Researcher: The target is the energy transducer TonB from Algoriphagus.

Target sequence: MRILILICFAFLTYNVKAQSEKIYDYSNPSLTIKPAPSEEFEIWLKENNQKLGVKAPYSSKKGTKVTLVFIVDENGRIQNPKIWRGIGQGYDEYAYELIKSNPNYWISGKTDASNVKTEVYYQLDFMKNNNSIRTKENDLMK

Starting minibinder: MSREERFKEMREQLEELIESFDREMREAAEEGADEEEYDEIFEEQNEEFNERFEQMYEQFQGPQ

Predicted complex (target, then binder):
Amino acid sequence: MRILILICFAFLTYNVKAQSEKIYDYSNPSLTIKPAPSEEFEIWLKENNQKLGVKAPYSSKKGTKVTLVFIVDENGRIQNPKIWRGIGQGYDEYAYELIKSNPNYWISGKTDASNVKTEVYYQLDFMKNNNSIRTKENDLMK
Amino acid sequence: MSREERFKEMREQLEELIESFDREMREAAEEGADEEEYDEIFEEQNEEFNERFEQMYEQFQGPQ
């Protein structure tokens, strides 16, 4: 009797943990709302790129976009950022630290009424003269 | 082909592209390429990556 109760209890806790770790992506048909940066994040990003005292290196020969992959969790926070495609020493580390230091929330992805973890691909463009280049996430969330 | 399969294929193609680009840069270094040669190769790589990334992103941004 006690052994069966312990097995059932462990099974219940295991299933709860497995559900909480599911990560969606843009292809998943259950994802009815896609994650997106908030206006506050976009403002923060502009202000903090300048405030960190790190002038983003400019070089037309080295490109201007760093592509990151990360998880937007159920609370809209960025988790586990990684460089997916970098453009060279200095840019990549700077982009990582900038995104990692973000205190603001994204808009989380949703399935029906539930917020979910979603894998996100995000490009940072460091070209000052191309301020009109928008992140794809901003363009999608209007 | 399903939407999930198309997304997986595009991600895998882009990951393979990144790996081939890294290999190309290593080969250029082994052949003694100077800074101008490196920069030209890298510029072409970035143009191609960004174009393909935009295609992946556009294909998956709307409802399907």

Modeller: All the structures and changes in binding discussed here come from computation, not from measurement.

Researcher: What happens with F49Y, in the binder's second helix?

Modeller: Predicted affinity decreases. F49 lies against target T67, W84 and R85. Tyrosine hydrogen-bonds to T67 and still touches R85, but leaves W84, as do binder L14 and F53. Binder R3 also loses its hydrogen bond to the backbone of target Y26. The new polar contact probably cannot repay the lost packing around the tryptophan, so the starting sequence remains the working design.

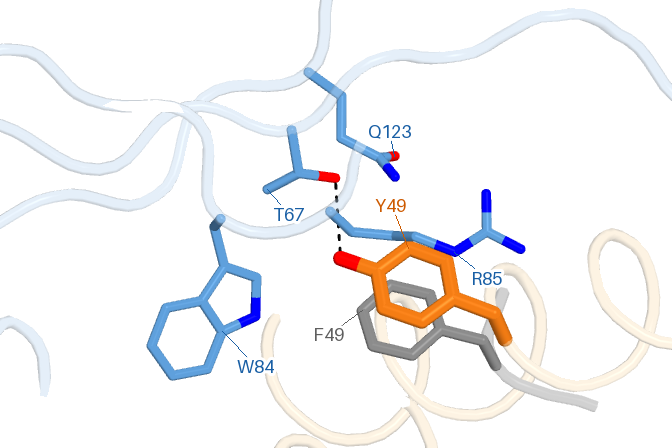
F49Y beside target T67, W84 and R85, with the old side chain gray, the new one orange and target residues blue. Only one of the repeated predictions is pictured each time, with dashes for its possible hydrogen bonds; the text goes by what most predictions agree on, which may be fewer bonds.

Researcher: What about F7Y in the first helix, together with E51K in the second?

Modeller: Predicted affinity is higher, and this mutant becomes the working design. Tyrosine rests on target D25 and S27 just as phenylalanine does, while position 51 has no lasting contact with either side chain. Elsewhere, binder E43 comes against target S60. These contacts offer little explanation, and neither mutation can take the credit alone.

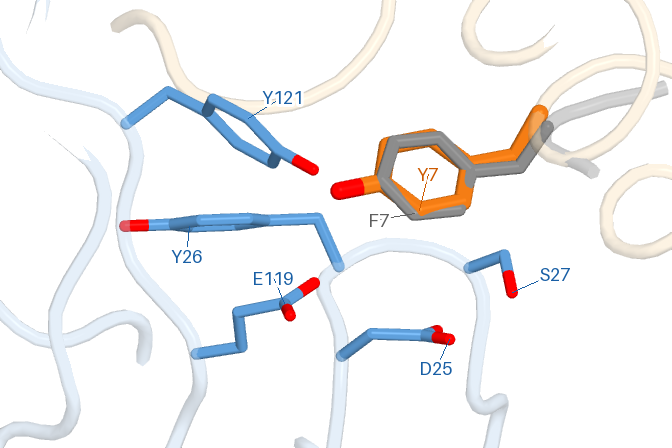
F7Y near target D25, S27 and E119.

Researcher: And E47Q with Q61P, both in the second helix?

Modeller: The pair is predicted to impair binding, so it is dropped. Position 47 stays clear of the target, but binder Q61 fits against target Y26 and Y121 and hydrogen-bonds to the Y121 backbone. Proline only grazes target K34, and the binder shifts, making some new contacts while M56 leaves target W84. Proline cannot donate a hydrogen bond and tends to disturb helices, making it the likelier cause, though it is not tested alone.

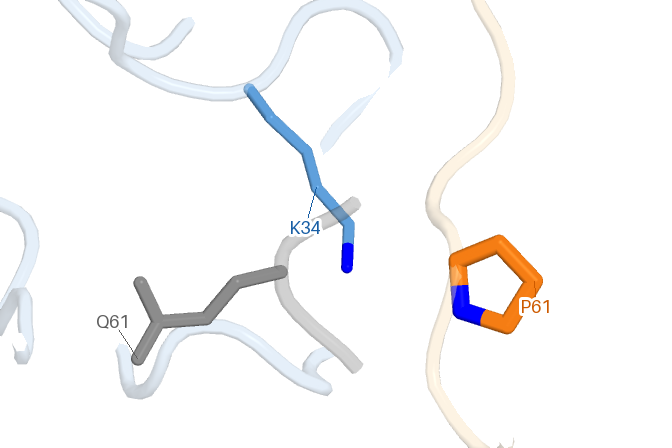
Q61P near target K34, with the two binders superimposed.

Researcher: How does M56F fare, in the same helix?

Modeller: It is predicted to be beneficial and joins the working design. Methionine touches target W84 and Y121, whereas phenylalanine touches only Y121. New contacts appear elsewhere: binder Y7 hydrogen-bonds to target E119, and target K136 gains packing from binder F53 and a salt bridge from binder E54. The rigid ring may suit the aromatic Y121 and help seat both helices, so part of the benefit could be indirect.

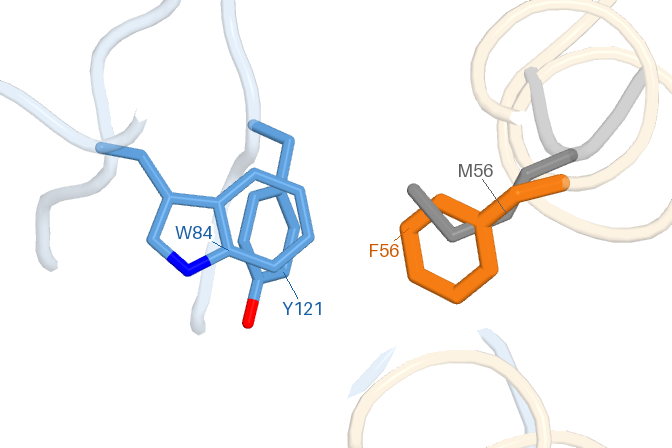
M56F beside target W84 and Y121.

Researcher: What does E4F do, near the start of the first helix?

Modeller: Predicted affinity is lower, and E4 stays. Both side chains lean on target S27, so the larger ring finds no new partner. Meanwhile binder F60 leaves S27 and binder F53 leaves target K136. A bulky hydrophobic group may sit awkwardly against this polar loop and unsettle nearby packing.

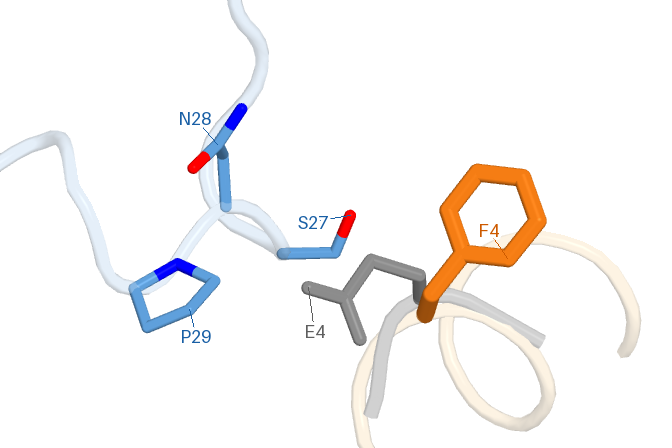
E4F beside target S27, N28 and P29.

Researcher: Suppose R3P is combined with F60G, at the other end of the binder?

Modeller: Together they are predicted to be neutral, and the working design stands. Proline gives up R3's hydrogen bond to the target Y26 backbone and its contact with S27. Glycine loses F60's packing on those same residues but keeps the backbone hydrogen bond to target K34. The Y7 hydrogen bond and F53's contact with target K136 also go. A new salt bridge from binder K8 to target D25 may compensate, or these outlying side chains may simply contribute little.

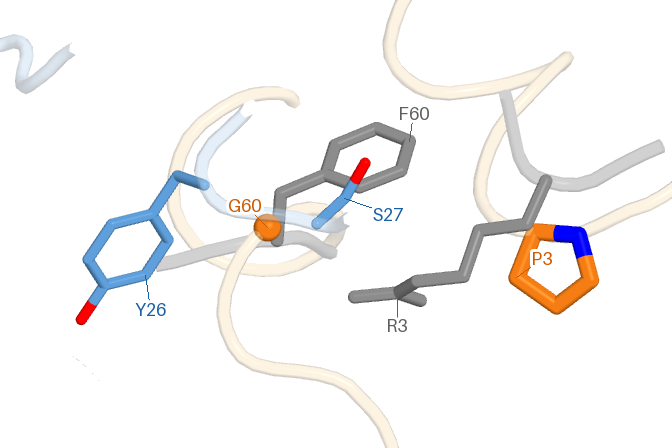
R3P and F60G near target Y26 and S27.

Researcher: What about E4Q?

Modeller: Predicted affinity is essentially unchanged, so the mutation is not carried forward. Glutamine meets target S27 as glutamate does, with nothing else altered. Read alongside E4F, this suggests that the negative charge is dispensable, while a flexible polar side chain suits the spot better than a ring.

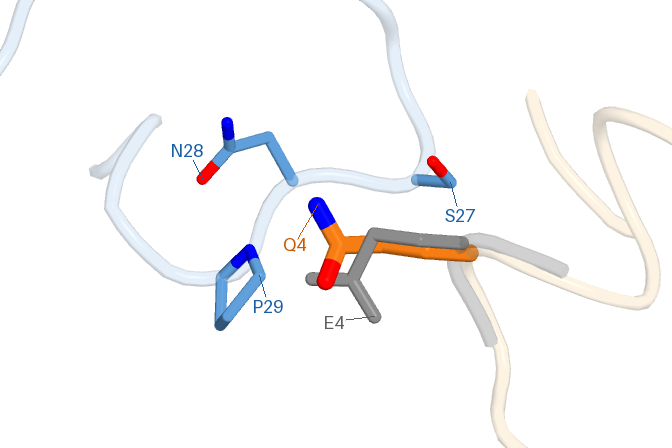
E4Q beside target S27, N28 and P29.

Researcher: And F53W, in the second helix?

Modeller: This mutant is predicted to be deleterious and is set aside. F53 nestles among target T67, W84, Y121, Q123 and K136. Tryptophan keeps all but K136 and adds a hydrogen bond to Q123. However, binder E54 and Y57 lose hold of K136 too. The larger ring seems to fit at the expense of the contacts around that lysine.

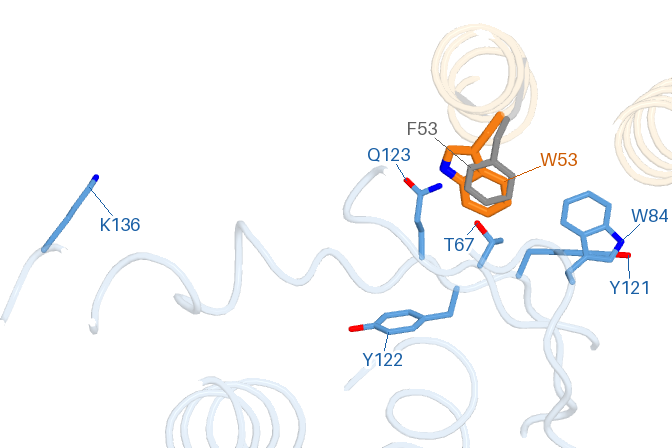
F53W among target T67, W84, Y121, Q123 and K136.

Researcher: What comes of Y57F, one helical turn further along?

Modeller: Predicted affinity decreases, so tyrosine stays. Y57 lies against target K136 and hydrogen-bonds to target E137. Phenylalanine does neither and only brushes target Y121. Binder F53 and E54 also lose K136, and F60 loses target S27. Since only a hydroxyl is removed, its bond to E137 probably helps hold this stretch of the target against the helix.

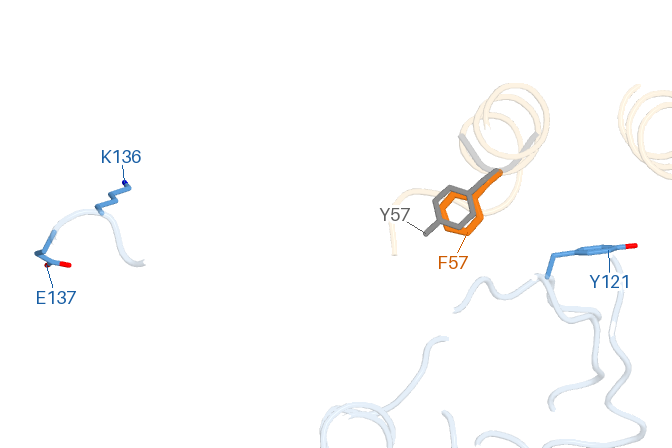
Y57F near target Y121, K136 and E137.

Researcher: And if Y57F comes with E35S, earlier in that helix?

Modeller: Predicted affinity is again lower than for the working design, which is kept. Binder E35 only skims target K62, and serine has no lasting contact. F57 once more loses target K136 and E137, and binder F53 and E54 lose K136 with it. The resemblance to the single mutant suggests that Y57F is enough to explain the result.

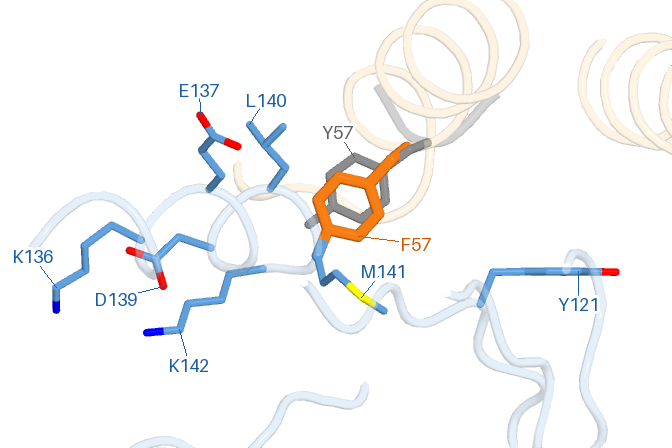
Y57F with target Y121, K136, E137 and residues D139 to K142.

Researcher: How about I18V in the first helix, with F53M?

Modeller: Predicted affinity falls sharply, and neither is kept. I18 touches target W84 and R85, but the shorter valine reaches only R85. Methionine at 53 retains target W84 and Q123 while losing T67, Y121 and K136. The E54 salt bridge goes too, and new hydrogen bonds from binder Y57 to the target backbone do not make up the difference. Both mutations thin the central packing, so their shares of the loss cannot be separated.

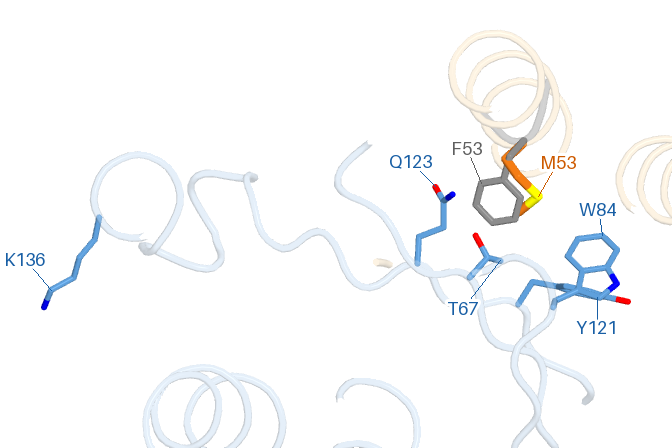
F53M among target T67, W84, Y121, Q123 and K136.

Researcher: What does I18K do?

Modeller: It is predicted to impair binding, so isoleucine remains. Lysine still lies along target W84 and R85 and adds a hydrogen bond to the W84 backbone, while binder E15 gains one to W84. Yet Y7 loses its bond to target E119, and F53 and E54 lose target K136. A positive charge beside R85 may be less comfortable than a branched hydrophobic group, and may nudge the binder enough to break distant contacts.

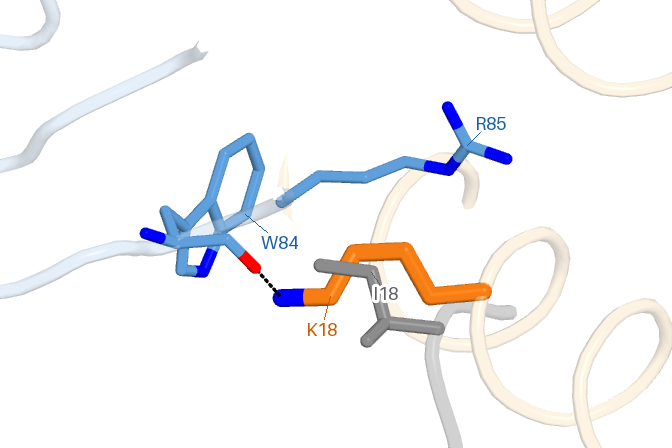
I18K beside target W84 and R85.

Researcher: What about N46Q, in the second helix?

Modeller: Predicted affinity is far lower, and the mutant is discarded. N46 sits against target G63 and hydrogen-bonds to target R85. With glutamine, the binder has no reliably predicted placement, so there are no new contacts to compare. The amide is the same but reaches one carbon further, which suggests a tight site where length matters.

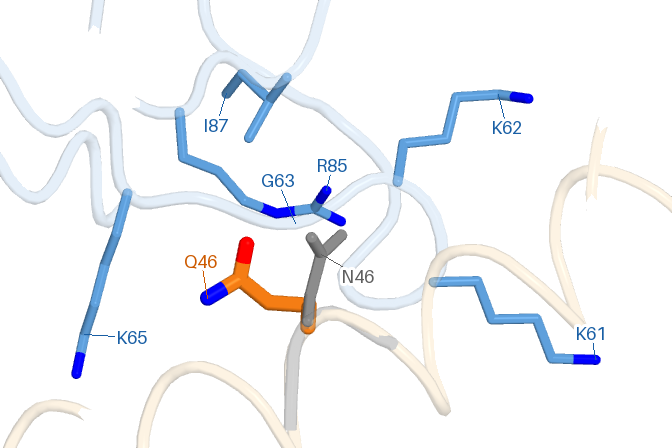
N46Q superimposed on the working design, near target G63, K65, R85 and I87.

Researcher: And Y7F together with E43L?

Modeller: The combination is predicted to be deleterious and is not adopted. F7 keeps the packing on target D25 and S27 but cannot hydrogen-bond to E119. At binder position 43, glutamate's contact with target K61 gives way to leucine against target S60. Binder F53, E54 and Y57 all lose target K136. The missing hydroxyl could matter, as could removing an acid beside a lysine, and this pair cannot distinguish them.

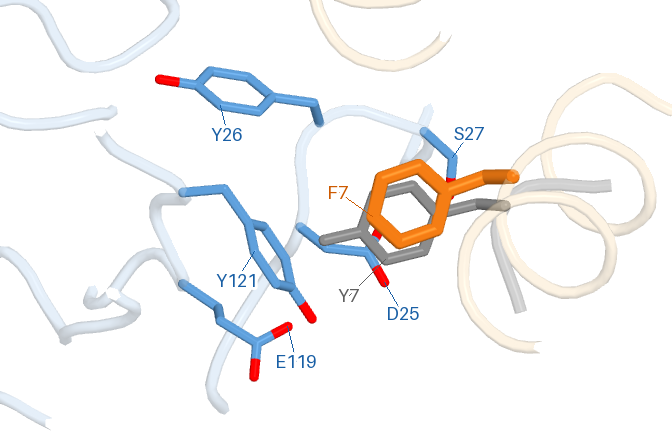
Y7F near target D25, S27 and E119.

Researcher: What happens with F53N?

Modeller: Predicted affinity drops steeply, and F53 stays. The mutant cannot be placed on the target with any confidence. A small polar amide presumably cannot fill the space that the ring occupies among target T67, W84, Y121, Q123 and K136. With the tryptophan and methionine mutants, this points to a site that favors phenylalanine's size and shape.

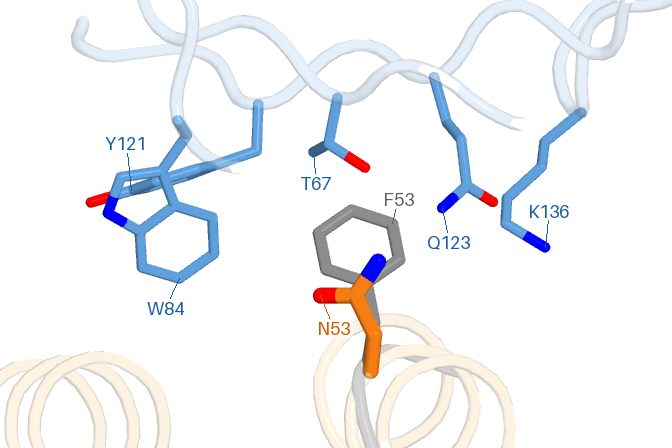
F53N superimposed on the working design, among target T67, W84, Y121, Q123 and K136.

Researcher: How do R11E in the first helix and D39Q in the second fare?

Modeller: They are predicted to impair binding severely, and both are dropped. In the working design, R11 forms a salt bridge with target E119 and rests on Y121, while D39 pairs with target K62. The mutant has no dependable predicted arrangement. Glutamate at 11 would face a like charge and glutamine at 39 would lose its ionic pairing, so either or both could be responsible.

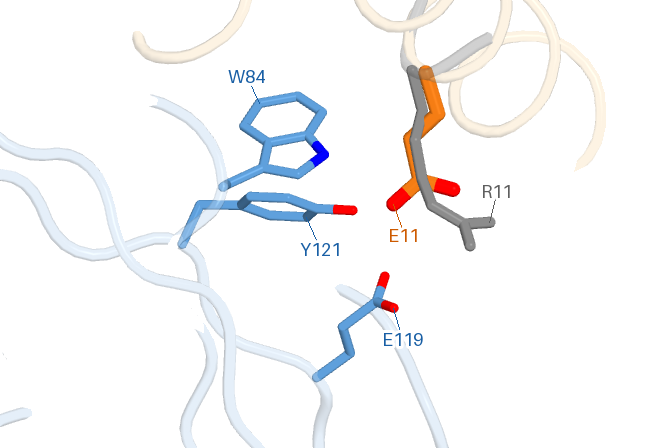
R11E superimposed on the working design, near target W84, E119 and Y121.

Researcher: And F49A?

Modeller: Predicted affinity is much lower, so phenylalanine stays. F49 covers target W84 and R85. With alanine, the binder adopts a different position, where residue 49 only grazes target G90 and E93. The ring appears to anchor the binder, and since tyrosine is also predicted to do worse, the site seems to need a large side chain without a polar tip.

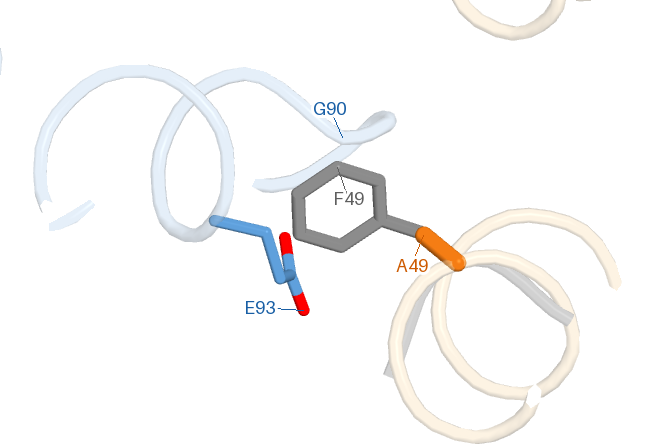
F49A near target G90 and E93, with the two binders superimposed.

Researcher: Which design is best overall, and what does this target want from a binder?

Modeller: The best carries F7Y, E51K and M56F. Its predicted affinity is higher than the starting design's, and its interface is modelled with confidence.

Final sequence: MSREERYKEMREQLEELIESFDREMREAAEEGADEEEYDEIFEEQNEEFNKRFEQFYEQFQGPQ

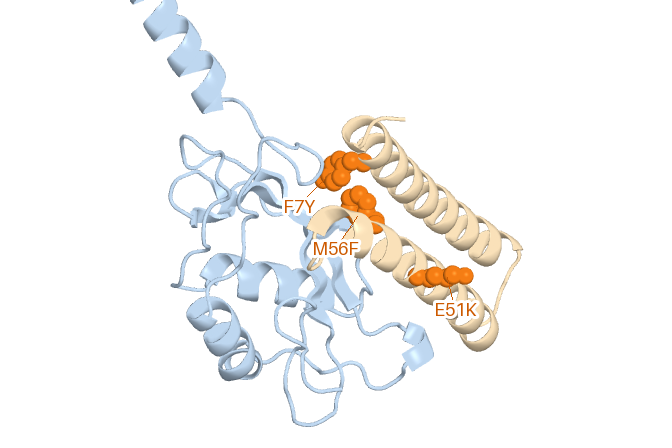
The whole final complex, with the target pale blue, the binder pale orange and the side chains that differ from the start as orange spheres.

Modeller: The predictions favor a hydrophobic center on the target strands bearing W84, R85 and Y121. That means phenylalanine at binder positions 49, 53 and 56, with isoleucine at 18. Around it they favor precisely fitted polar groups: the short amide of N46 for target R85, and the hydroxyl of Y57 for target E137, beside the E54 salt bridge to target K136.

They also support keeping binder R11 and Y7 facing target E119, D39 facing target K62, and Q61 against target Y121, although that evidence comes from paired mutations. The side chains at binder positions 3 and 60 look more forgiving, and position 4 accepts glutamate or glutamine.

The predictions argue against shrinking 49 or 53, enlarging 53 to tryptophan, lengthening 46, or placing lysine at 18 or phenylalanine at 4. An extra hydrogen bond is no guarantee either: F49Y, F53W and I18K each add one, yet each gives up existing contacts and lowers predicted affinity.